# Reading a binder interface: DUF6876 domain-containing protein

The target is a DUF6876 domain-containing protein from Aetokthonos hydrillicola.

Target sequence: MSGAQEKKLKGMKMKLSDKASNLLLELRNFTGSETLFYIPPFKTFNYTEGVRYLAQEAGAYWLIQLIAGFQKDKRLKAKWEILLDFQLWKLTVNEDKTAVLCCEDGNYNVILSHKIEYTNFPLSEIELFCENQVLLLPTEH

Starting design, a 63-residue minibinder: MKDYEGLTFKEYEKILKKHNPNIRVYEVPMGGGRKFYFIALTEDDYYLVYNKELADFVEKLLQ

The predicted pose of the binder on its target:
């Protein structure tokens, strides 16, 4: 786990419930994946065992589907040669239950920022990587 | 313009498919009674539409 990942986890503590704290702890156990999963209707988009666990525990299959749908977005397509190789997805949940889903390239450039009017996602923040149409946890990289 | 307001998911899908039977509509629940839709016109042409905008989207698509 990198120092940046450690700092991020500490920054999230002020908003965590017992359920959220357990989820973060369990996510750290996913360091690779033997099985990839498909998400309808997207034929070429997959996710790892760690992302599946996140989706199940956080009620967040919608997040996978939203990111999968954004793979067709013109803003991603404009830089597709770079973004096919690597995308950083960040979900940040505000105290009022609004949220922002943001995609960056590997050079800290913001590719898109999508406002979500409401979510009950249990973490104040989560980062996911997308590489070659596979969504994964940073610990599975 | 609100000709398509208040319809169910199946009613919206039926209207869209009547005009183009290849359209696929995918309902994605987000929790808390909220949802969004992917409306696929082709395999490569998807529209993200939240429930509150679905009637307007259907109207614009069928113009």
């Amino acid at each position: 786990m990198s120092g940046a990942q450690e700092k991020k986890l500490k920054g999230m503590k002020m908003k965590l419930s017992d359920k959220a704290s357990n989820l973060l702890l369990e996510l750290r156990n996913f360091t690779g994946s033997e099985t990839l999963f498909y998400i309808p209707p997207f034929k070429t988009f997959n996710y790892t065992e760690g992302v599946r666990y996140l989706a199940q525990e956080a009620g967040a299959y919608w997040l996978i589907q939203l990111i999968a749908g954004f793979q067709k977005d013109k803003r991603l397509k404009a830089k597709w040669e770079i973004l096919l190789d690597f995308q950083l997805w960040k979900l940040t949940v505000n105290e009022d239950k609004t949220a922002v889903l943001c995609c960056e390239d590997g050079n800290y450039n913001v590719i898109l920022s999508h406002k979500i009017e409401y979510t009950n996602f249990p973490l104040s923040e989560i980062e996911l990587f997308c590489e070659n149409q596979v969504l994964l946890l940073p610990t599975e990289h | 313009m609100k000709d398509y307001e208040g319809l169910t998911f199946k009613e919206y899908e039926k209207i869209l498919k009547k005009h183009n039977p290849n359209i696929r509509v995918y309902e994605v629940p987000m929790g808390g009674g909220r949802k969004f839709y992917f409306i696929a016109l082709t395999e490569d042409d998807y529209y993200l539409v939240y429930n509150k905008e679905l009637a307007d989207f259907v109207e614009k698509l069928l113009q």

Every structure and every outcome below is computed, with effects judged at the predicted binding interface; nothing here has been measured.

## Step 1: V28L

The starting design is the first baseline. Its V28 sits on strand 1 and packs against the target's W62 and Q65. The mutation makes this side chain slightly larger and keeps it greasy. How does predicted binding shift, if at all, with V28L?

Prediction: it shifts downward, by a large margin, and the baseline stays as it is. The model finds no reliable placement for L28, so no new contacts can be read. Leucine is chemically close to valine, and the contacts don't explain so large a drop.

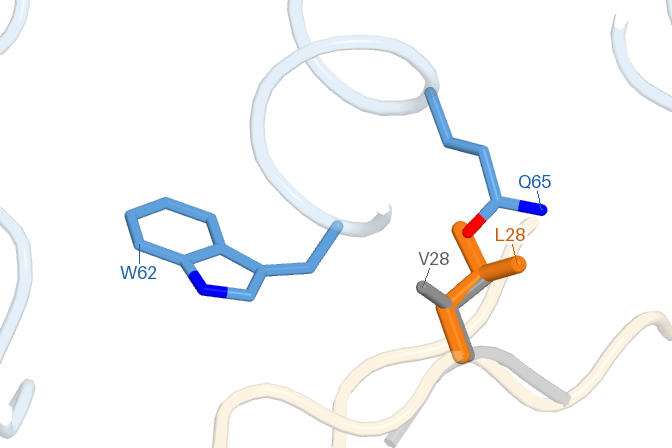
Close-up of V28L, with the old side chain in gray, the new one in orange and the target's W62 and Q65 in blue. Each close-up shows one of several predicted models, with close polar atoms joined by dashes; the description keeps to bonds found in a majority of the models.

## Step 2: F36T

F36, on strand 2 of the binder, packs on the target's L66. Threonine is smaller, carries a hydroxyl and has no ring. Does the F36T variant lose or gain predicted affinity relative to the baseline?

Prediction: it loses affinity, and heavily. The baseline is unchanged. T36 has no trustworthy modelled position. A likely reason is that threonine is too small and too polar to replace a ring resting on a leucine.

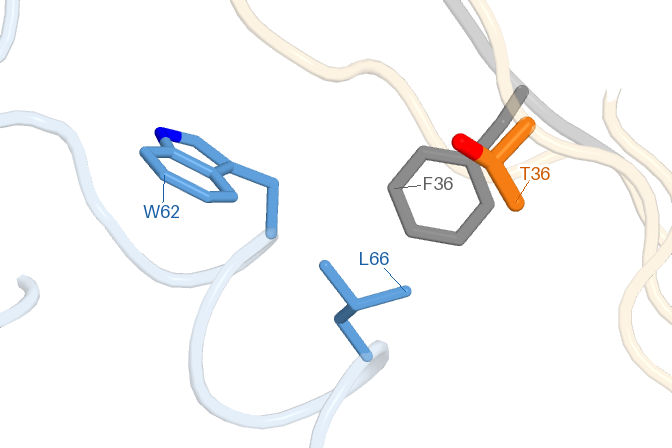
Close-up of F36T, with the target's W62 and L66.

## Step 3: V28F

Back to position 28, where the baseline still has the valine that packs on W62 and Q65. This time the replacement is a large, flat aromatic ring. What is the consequence of V28F for target engagement?

Prediction: probably much stronger engagement. V28F joins the baseline. F28 packs on the target's P41 and Q65, and the binder's M1 now packs on G69 and F70, with a backbone H-bond to K72. The ring probably helps by giving proline a broad greasy surface to rest against.

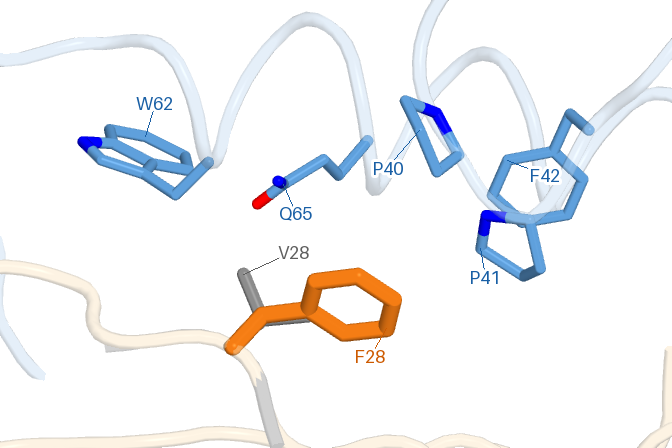
Close-up of V28F, with the target's P40, P41, F42, W62 and Q65.

## Step 4: F38S

F38 lies on strand 2 and packs on four target residues: F42, Q65, L66 and G69. Serine is tiny and polar. Is the F38S variant predicted to bind the target more strongly?

Prediction: no, it appears to bind more weakly, a plain loss rather than a drastic one. The baseline keeps F38. S38 holds on to Q65 alone, through packing and an H-bond. Y26 and F28 pick up some new contacts, but those made by M1 disappear. The likely cost is the greasy surface that serine can't supply.

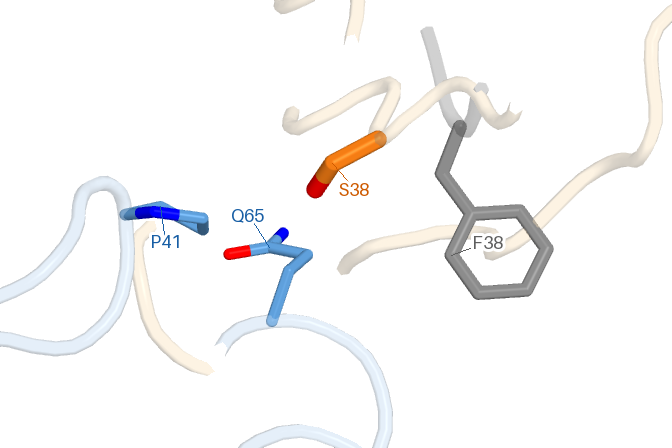
Close-up of F38S, with the old binder laid onto the new pose and the target's P41 and Q65 shown.

## Step 5: Y26E

Y26, on strand 1, packs on the target's P41. Glutamate replaces its aromatic ring with a negative charge. Is the Y26E variant a weaker or stronger partner for the target, as modelled?

Prediction: weaker, it appears, and by a wide margin. Y26 stays in the baseline. E26 still packs on P41, but the M1 contacts with G69, F70 and K72 are gone. Proline offers nothing for a charge to pair with, which probably makes glutamate a poor substitute for tyrosine.

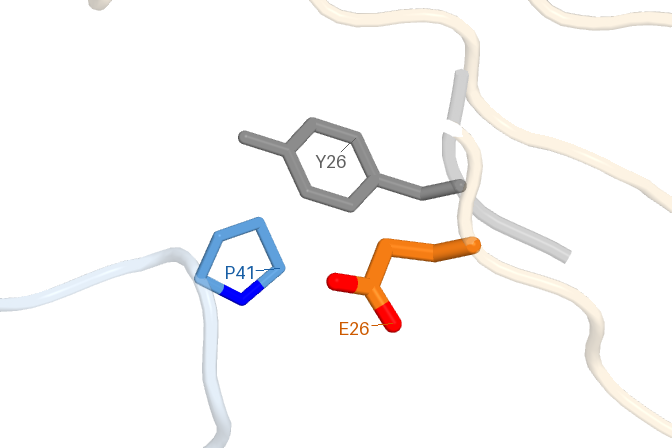
Close-up of Y26E, with the target's P41.

## Step 6: P29R + M30F

Two neighbors on strand 1 change together. P29 only grazes the target's W62, while M30 packs firmly on it. One mutation adds a long positive side chain, the other an aromatic ring. How does predicted binding shift with the pair?

Prediction: it shifts sharply downward, so neither mutation is kept. R29 makes only marginal contact with W62 and Q65. F30 keeps W62 and adds I116, yet M1 loses its H-bond to K72 and its packing on D73. Because the two mutations come together, the loss can't be assigned to either, and F30's own contacts don't account for it.

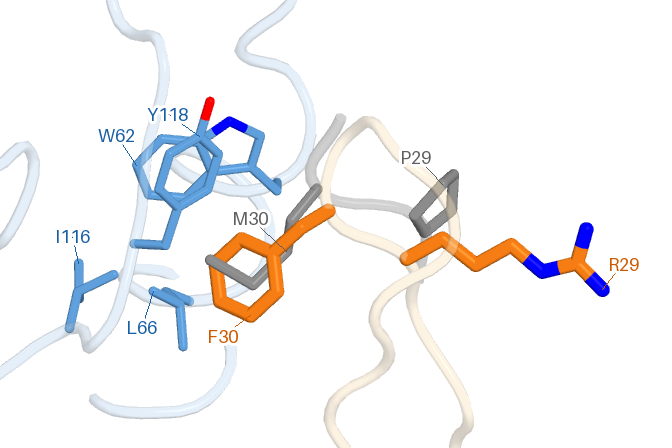
Close-up of P29R and M30F, with the target's W62, L66, I116 and Y118.

## Step 7: Y50R

Y50, on strand 3, both packs on and H-bonds to the target's H114. Arginine keeps the length and polarity but gives up the ring and adds a positive charge. Does the Y50R variant lose or gain predicted affinity against the baseline?

Prediction: it loses a great deal of affinity, and Y50 stays. The model doesn't place R50 with confidence. Arginine may fail here because it has no aromatic ring to set against the histidine.

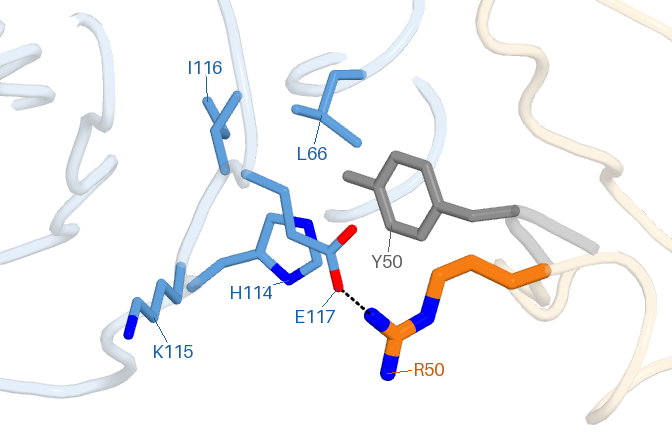
Close-up of Y50R, with the target's L66, H114, K115, I116 and E117.

## Step 8: M1K

In the baseline, the binder's first residue packs on the target's G69, F70 and D73, and its backbone H-bonds with K72. The mutation swaps a greasy side chain for a charged one. What does M1K do to target engagement?

Prediction: engagement probably becomes much weaker, and the baseline keeps M1. K1 has no lasting contact with the target. L48 gains packing on F70, while F38 loses Q65. Lysine's positive charge is probably unwelcome beside the target's own K72.

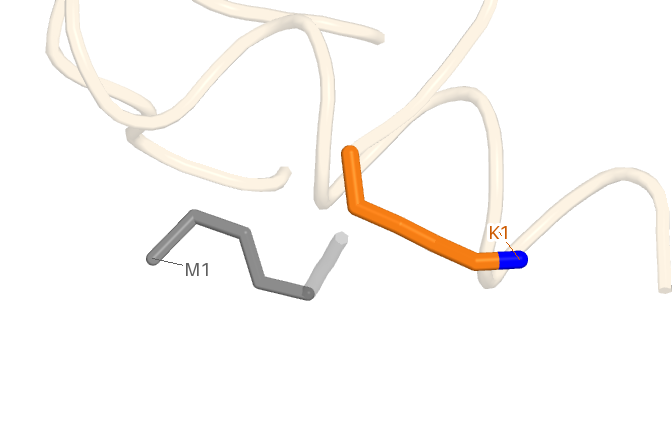
Close-up of M1K, with the old binder laid onto the new pose; no target residue is close enough to be drawn.

## Step 9: D44P

D44 sits in a loop and forms a salt bridge with the target's K72. Proline is uncharged and rigid. Is the D44P variant predicted to bind the target more strongly?

Prediction: no, it appears to bind far more weakly, and D44 remains. P44 can't be placed reliably. Whatever its exact position, proline has no charge to pair with the lysine, which is the likeliest source of the loss.

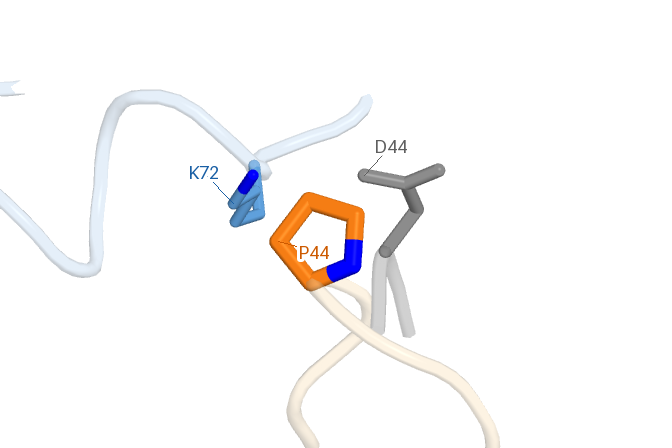
Close-up of D44P, with the variant laid onto the earlier design's pose and the target's K72 shown.

## Step 10: L48F

L48, on strand 3, packs on the target's L66 and H114. Phenylalanine is also greasy, but bulkier. Is the L48F variant a weaker or stronger partner, as modelled?

Prediction: weaker, it appears, by a large margin. The baseline keeps L48. F48 gets no dependable placement. Since both residues are greasy, size is the likelier problem: the ring may be too big for the space leucine fills.

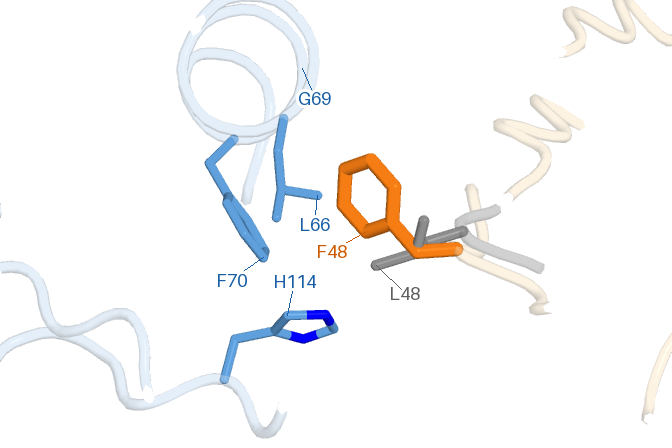
Close-up of L48F, with the target's L66, G69, F70 and H114.

## Step 11: F38W

Position 38 returns, with F38 still packing on F42, Q65, L66 and G69. Tryptophan is larger, still aromatic, and has an NH group that can form an H-bond. How does predicted binding shift with F38W?

Prediction: it shifts upward, a plain gain, and F38W joins V28F in the baseline. W38 packs on the target's F42, L66, G69 and F70 and H-bonds to the backbone of Q65. M1 loses its contacts with G69, F70 and K72, while F28 gains F42, M30 gains I116, and the backbone of Y46 H-bonds with K72. The larger ring probably covers more of this greasy patch.

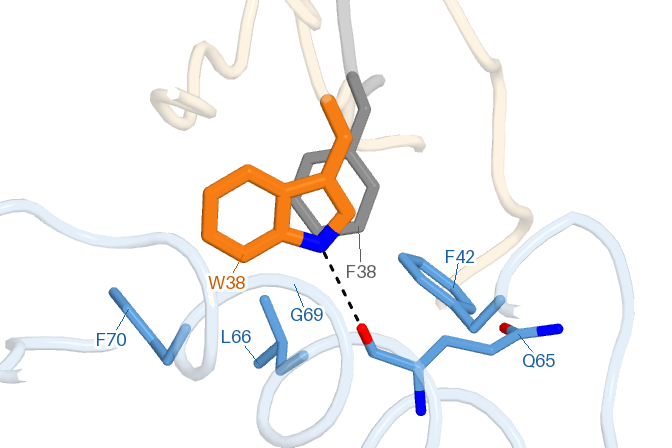
Close-up of F38W, with the target's F42, Q65, L66, G69 and F70.

## Step 12: F36Y

F36 now packs on the target's W62, Q65 and L66. Tyrosine keeps the ring and adds a hydroxyl. Does the F36Y variant lose or gain predicted affinity relative to the baseline?

Prediction: it loses affinity, and by a lot, so F36 stays. Y36 H-bonds to the backbone of W62 and L66 but packs only on L66. Elsewhere, K52 gains a salt bridge with E117, while F28 loses F42 and Y46 loses its backbone H-bond with K72. The added polar group probably disturbs a greasy contact that the new H-bonds don't repay.

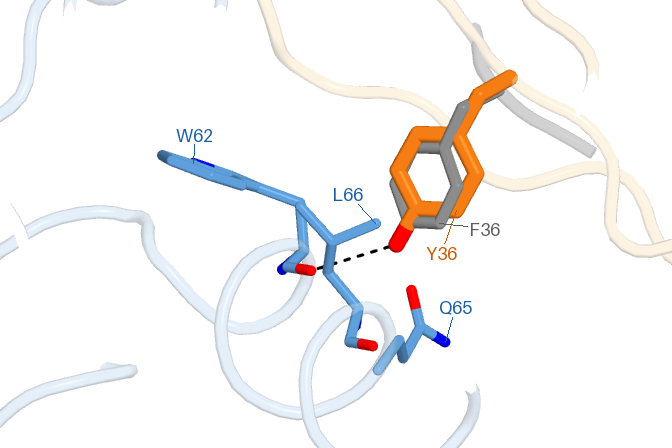
Close-up of F36Y, with the target's W62, Q65 and L66.

## Step 13: Y46I + K52S

Y46, on strand 3, packs on the target's F42 and K72 and has a backbone H-bond with K72. K52, on helix 2, has no steady contact with the target. The first mutation trades a ring for a compact greasy side chain; the second removes a positive charge. What is the consequence for target engagement?

Prediction: probably stronger engagement, a plain gain, and both mutations enter the baseline. I46 packs on G69 and K72, and S52 still touches nothing steadily. Only position 46 changes its contacts, but the pair is never separated, so the credit stays shared.

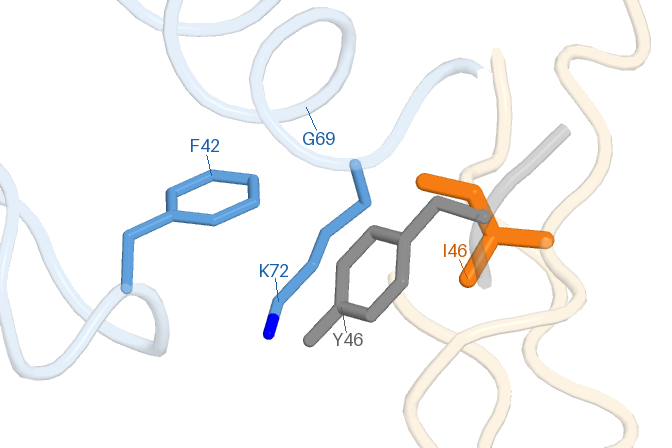
Close-up of Y46I, with the target's F42, G69 and K72.

## Step 14: G6N

G6 lies in a loop with no steady contact to the target. Asparagine adds a polar side chain. Is the G6N variant predicted to bind the target more strongly?

Prediction: no, it appears comparable, and the baseline keeps G6. N6 makes no steady contact either, which fits a position away from the interface.

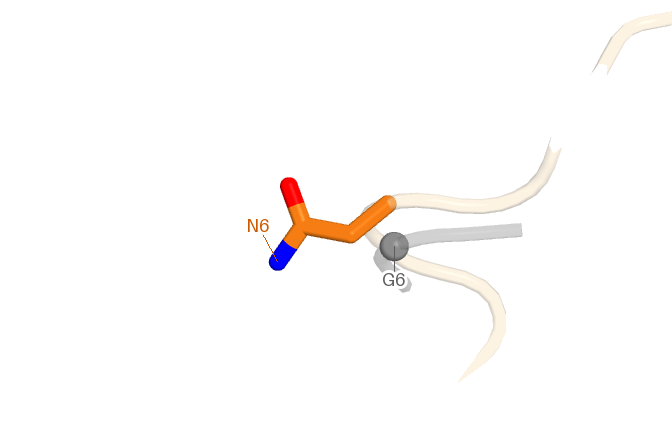
Close-up of G6N; no target residue is close enough to be drawn.

## Step 15: F36W

F36 packs on the target's W62, Q65 and L66. Tryptophan offers a larger aromatic surface. Is the F36W variant a weaker or stronger partner, as modelled?

Prediction: weaker, it appears, and severely so. F36 stays. W36 has no confident position. The larger ring is probably too bulky for this spot.

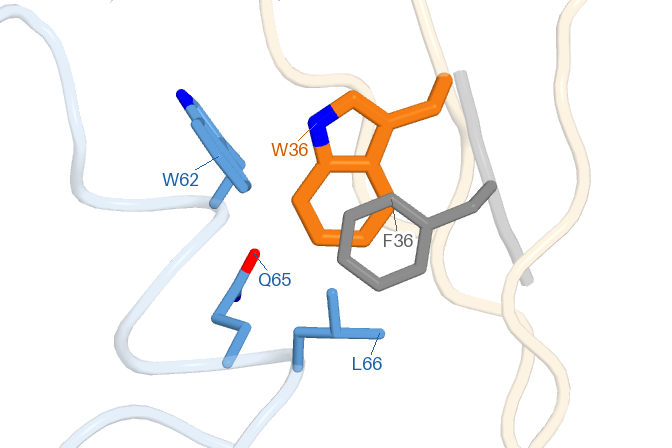
Close-up of F36W, with the target's W62, Q65 and L66.

## Step 16: I46L

I46 packs on the target's G69 and K72. Leucine has the same number of atoms, branched differently. How does predicted binding shift, if at all, with I46L?

Prediction: it doesn't shift appreciably, and I46 is retained. L46 packs on the same two residues, so similar size and greasiness probably give a similar result.

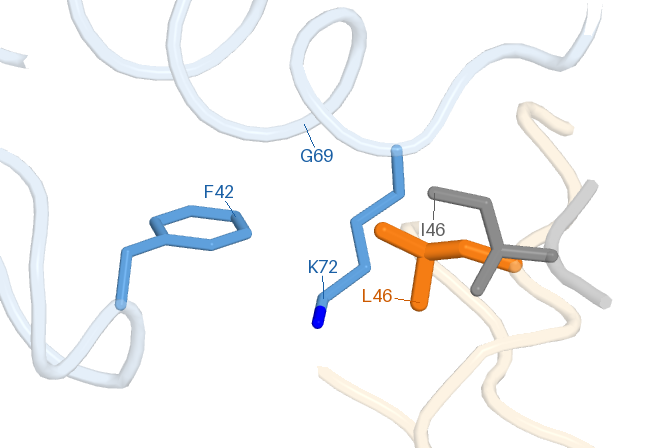
Close-up of I46L, with the target's F42, G69 and K72.

## Step 17: P21D + P29D

P21 sits in a loop without steady target contact, and P29, on strand 1, only brushes W62 and Q65. Both become negatively charged. Does the double variant lose or gain predicted affinity?

Prediction: neither gain nor loss of any note, and the baseline keeps both prolines. D21 remains out of contact and D29 just grazes W62. With so little touching the target before or after, a small effect is unsurprising.

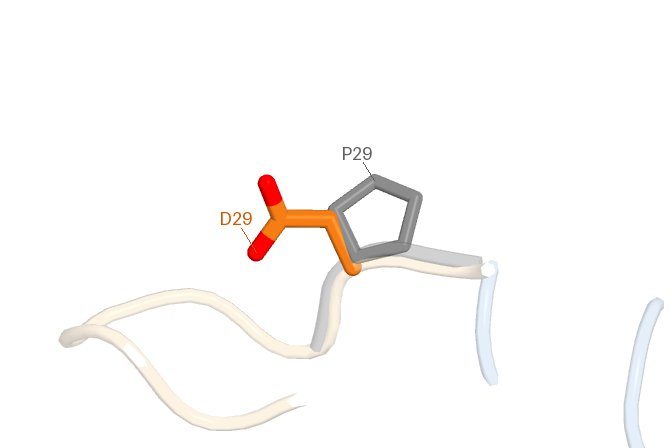
Close-up of P29D; no target residue is close enough to be drawn.

## The best design

The overall best is the baseline from step 13, carrying V28F + F38W + Y46I + K52S. It is predicted to bind far better than the starting design, with a confidently modelled interface.

Final sequence: MKDYEGLTFKEYEKILKKHNPNIRVYEFPMGGGRKFYWIALTEDDIYLVYNSELADFVEKLLQ

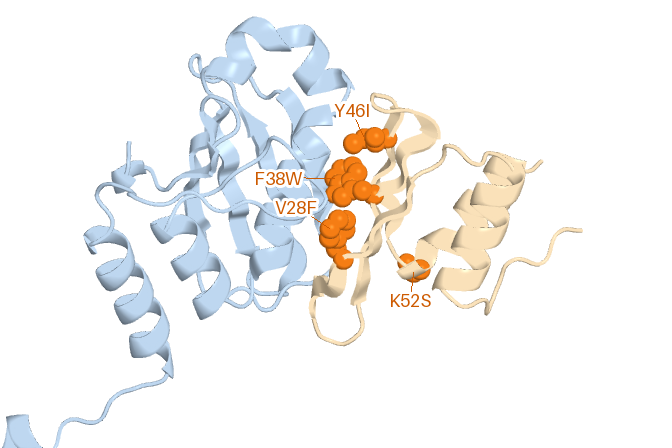
The whole final complex, with the target in pale blue, the binder in pale orange and the side chains that differ from the start as orange spheres.

## What this target wants from a binder

The predictions favor a greasy, aromatic face on the binder's strands, set against the target's P41, F42, W62, L66, G69 and F70. Position 38 wants a large ring: tryptophan does better than phenylalanine, and serine does worse. Position 28 favors phenylalanine over valine or leucine, so greasiness alone is not enough.

Size and polarity need care at each site. Position 36 favors phenylalanine itself, as threonine, tyrosine and tryptophan all lose heavily. Position 48 prefers leucine to phenylalanine. Position 46 accepts isoleucine or leucine equally, though isoleucine's advantage over tyrosine is tied up with K52S.

At the edges, the predictions favor tyrosine at 26 against P41, tyrosine at 50 against H114, and an acid at 44 to pair with K72. Each rests on a single failed replacement. M1K also fails, although the M1 contacts with G69, F70 and K72 later vanish in a better design, so their value is uncertain. M30 is best left alone, with the doubt that M30F was tried only beside P29R.

The things to avoid are charge against the greasy patch, extra bulk at 36 and 48, and effort spent where the binder doesn't touch the target, as at position 6.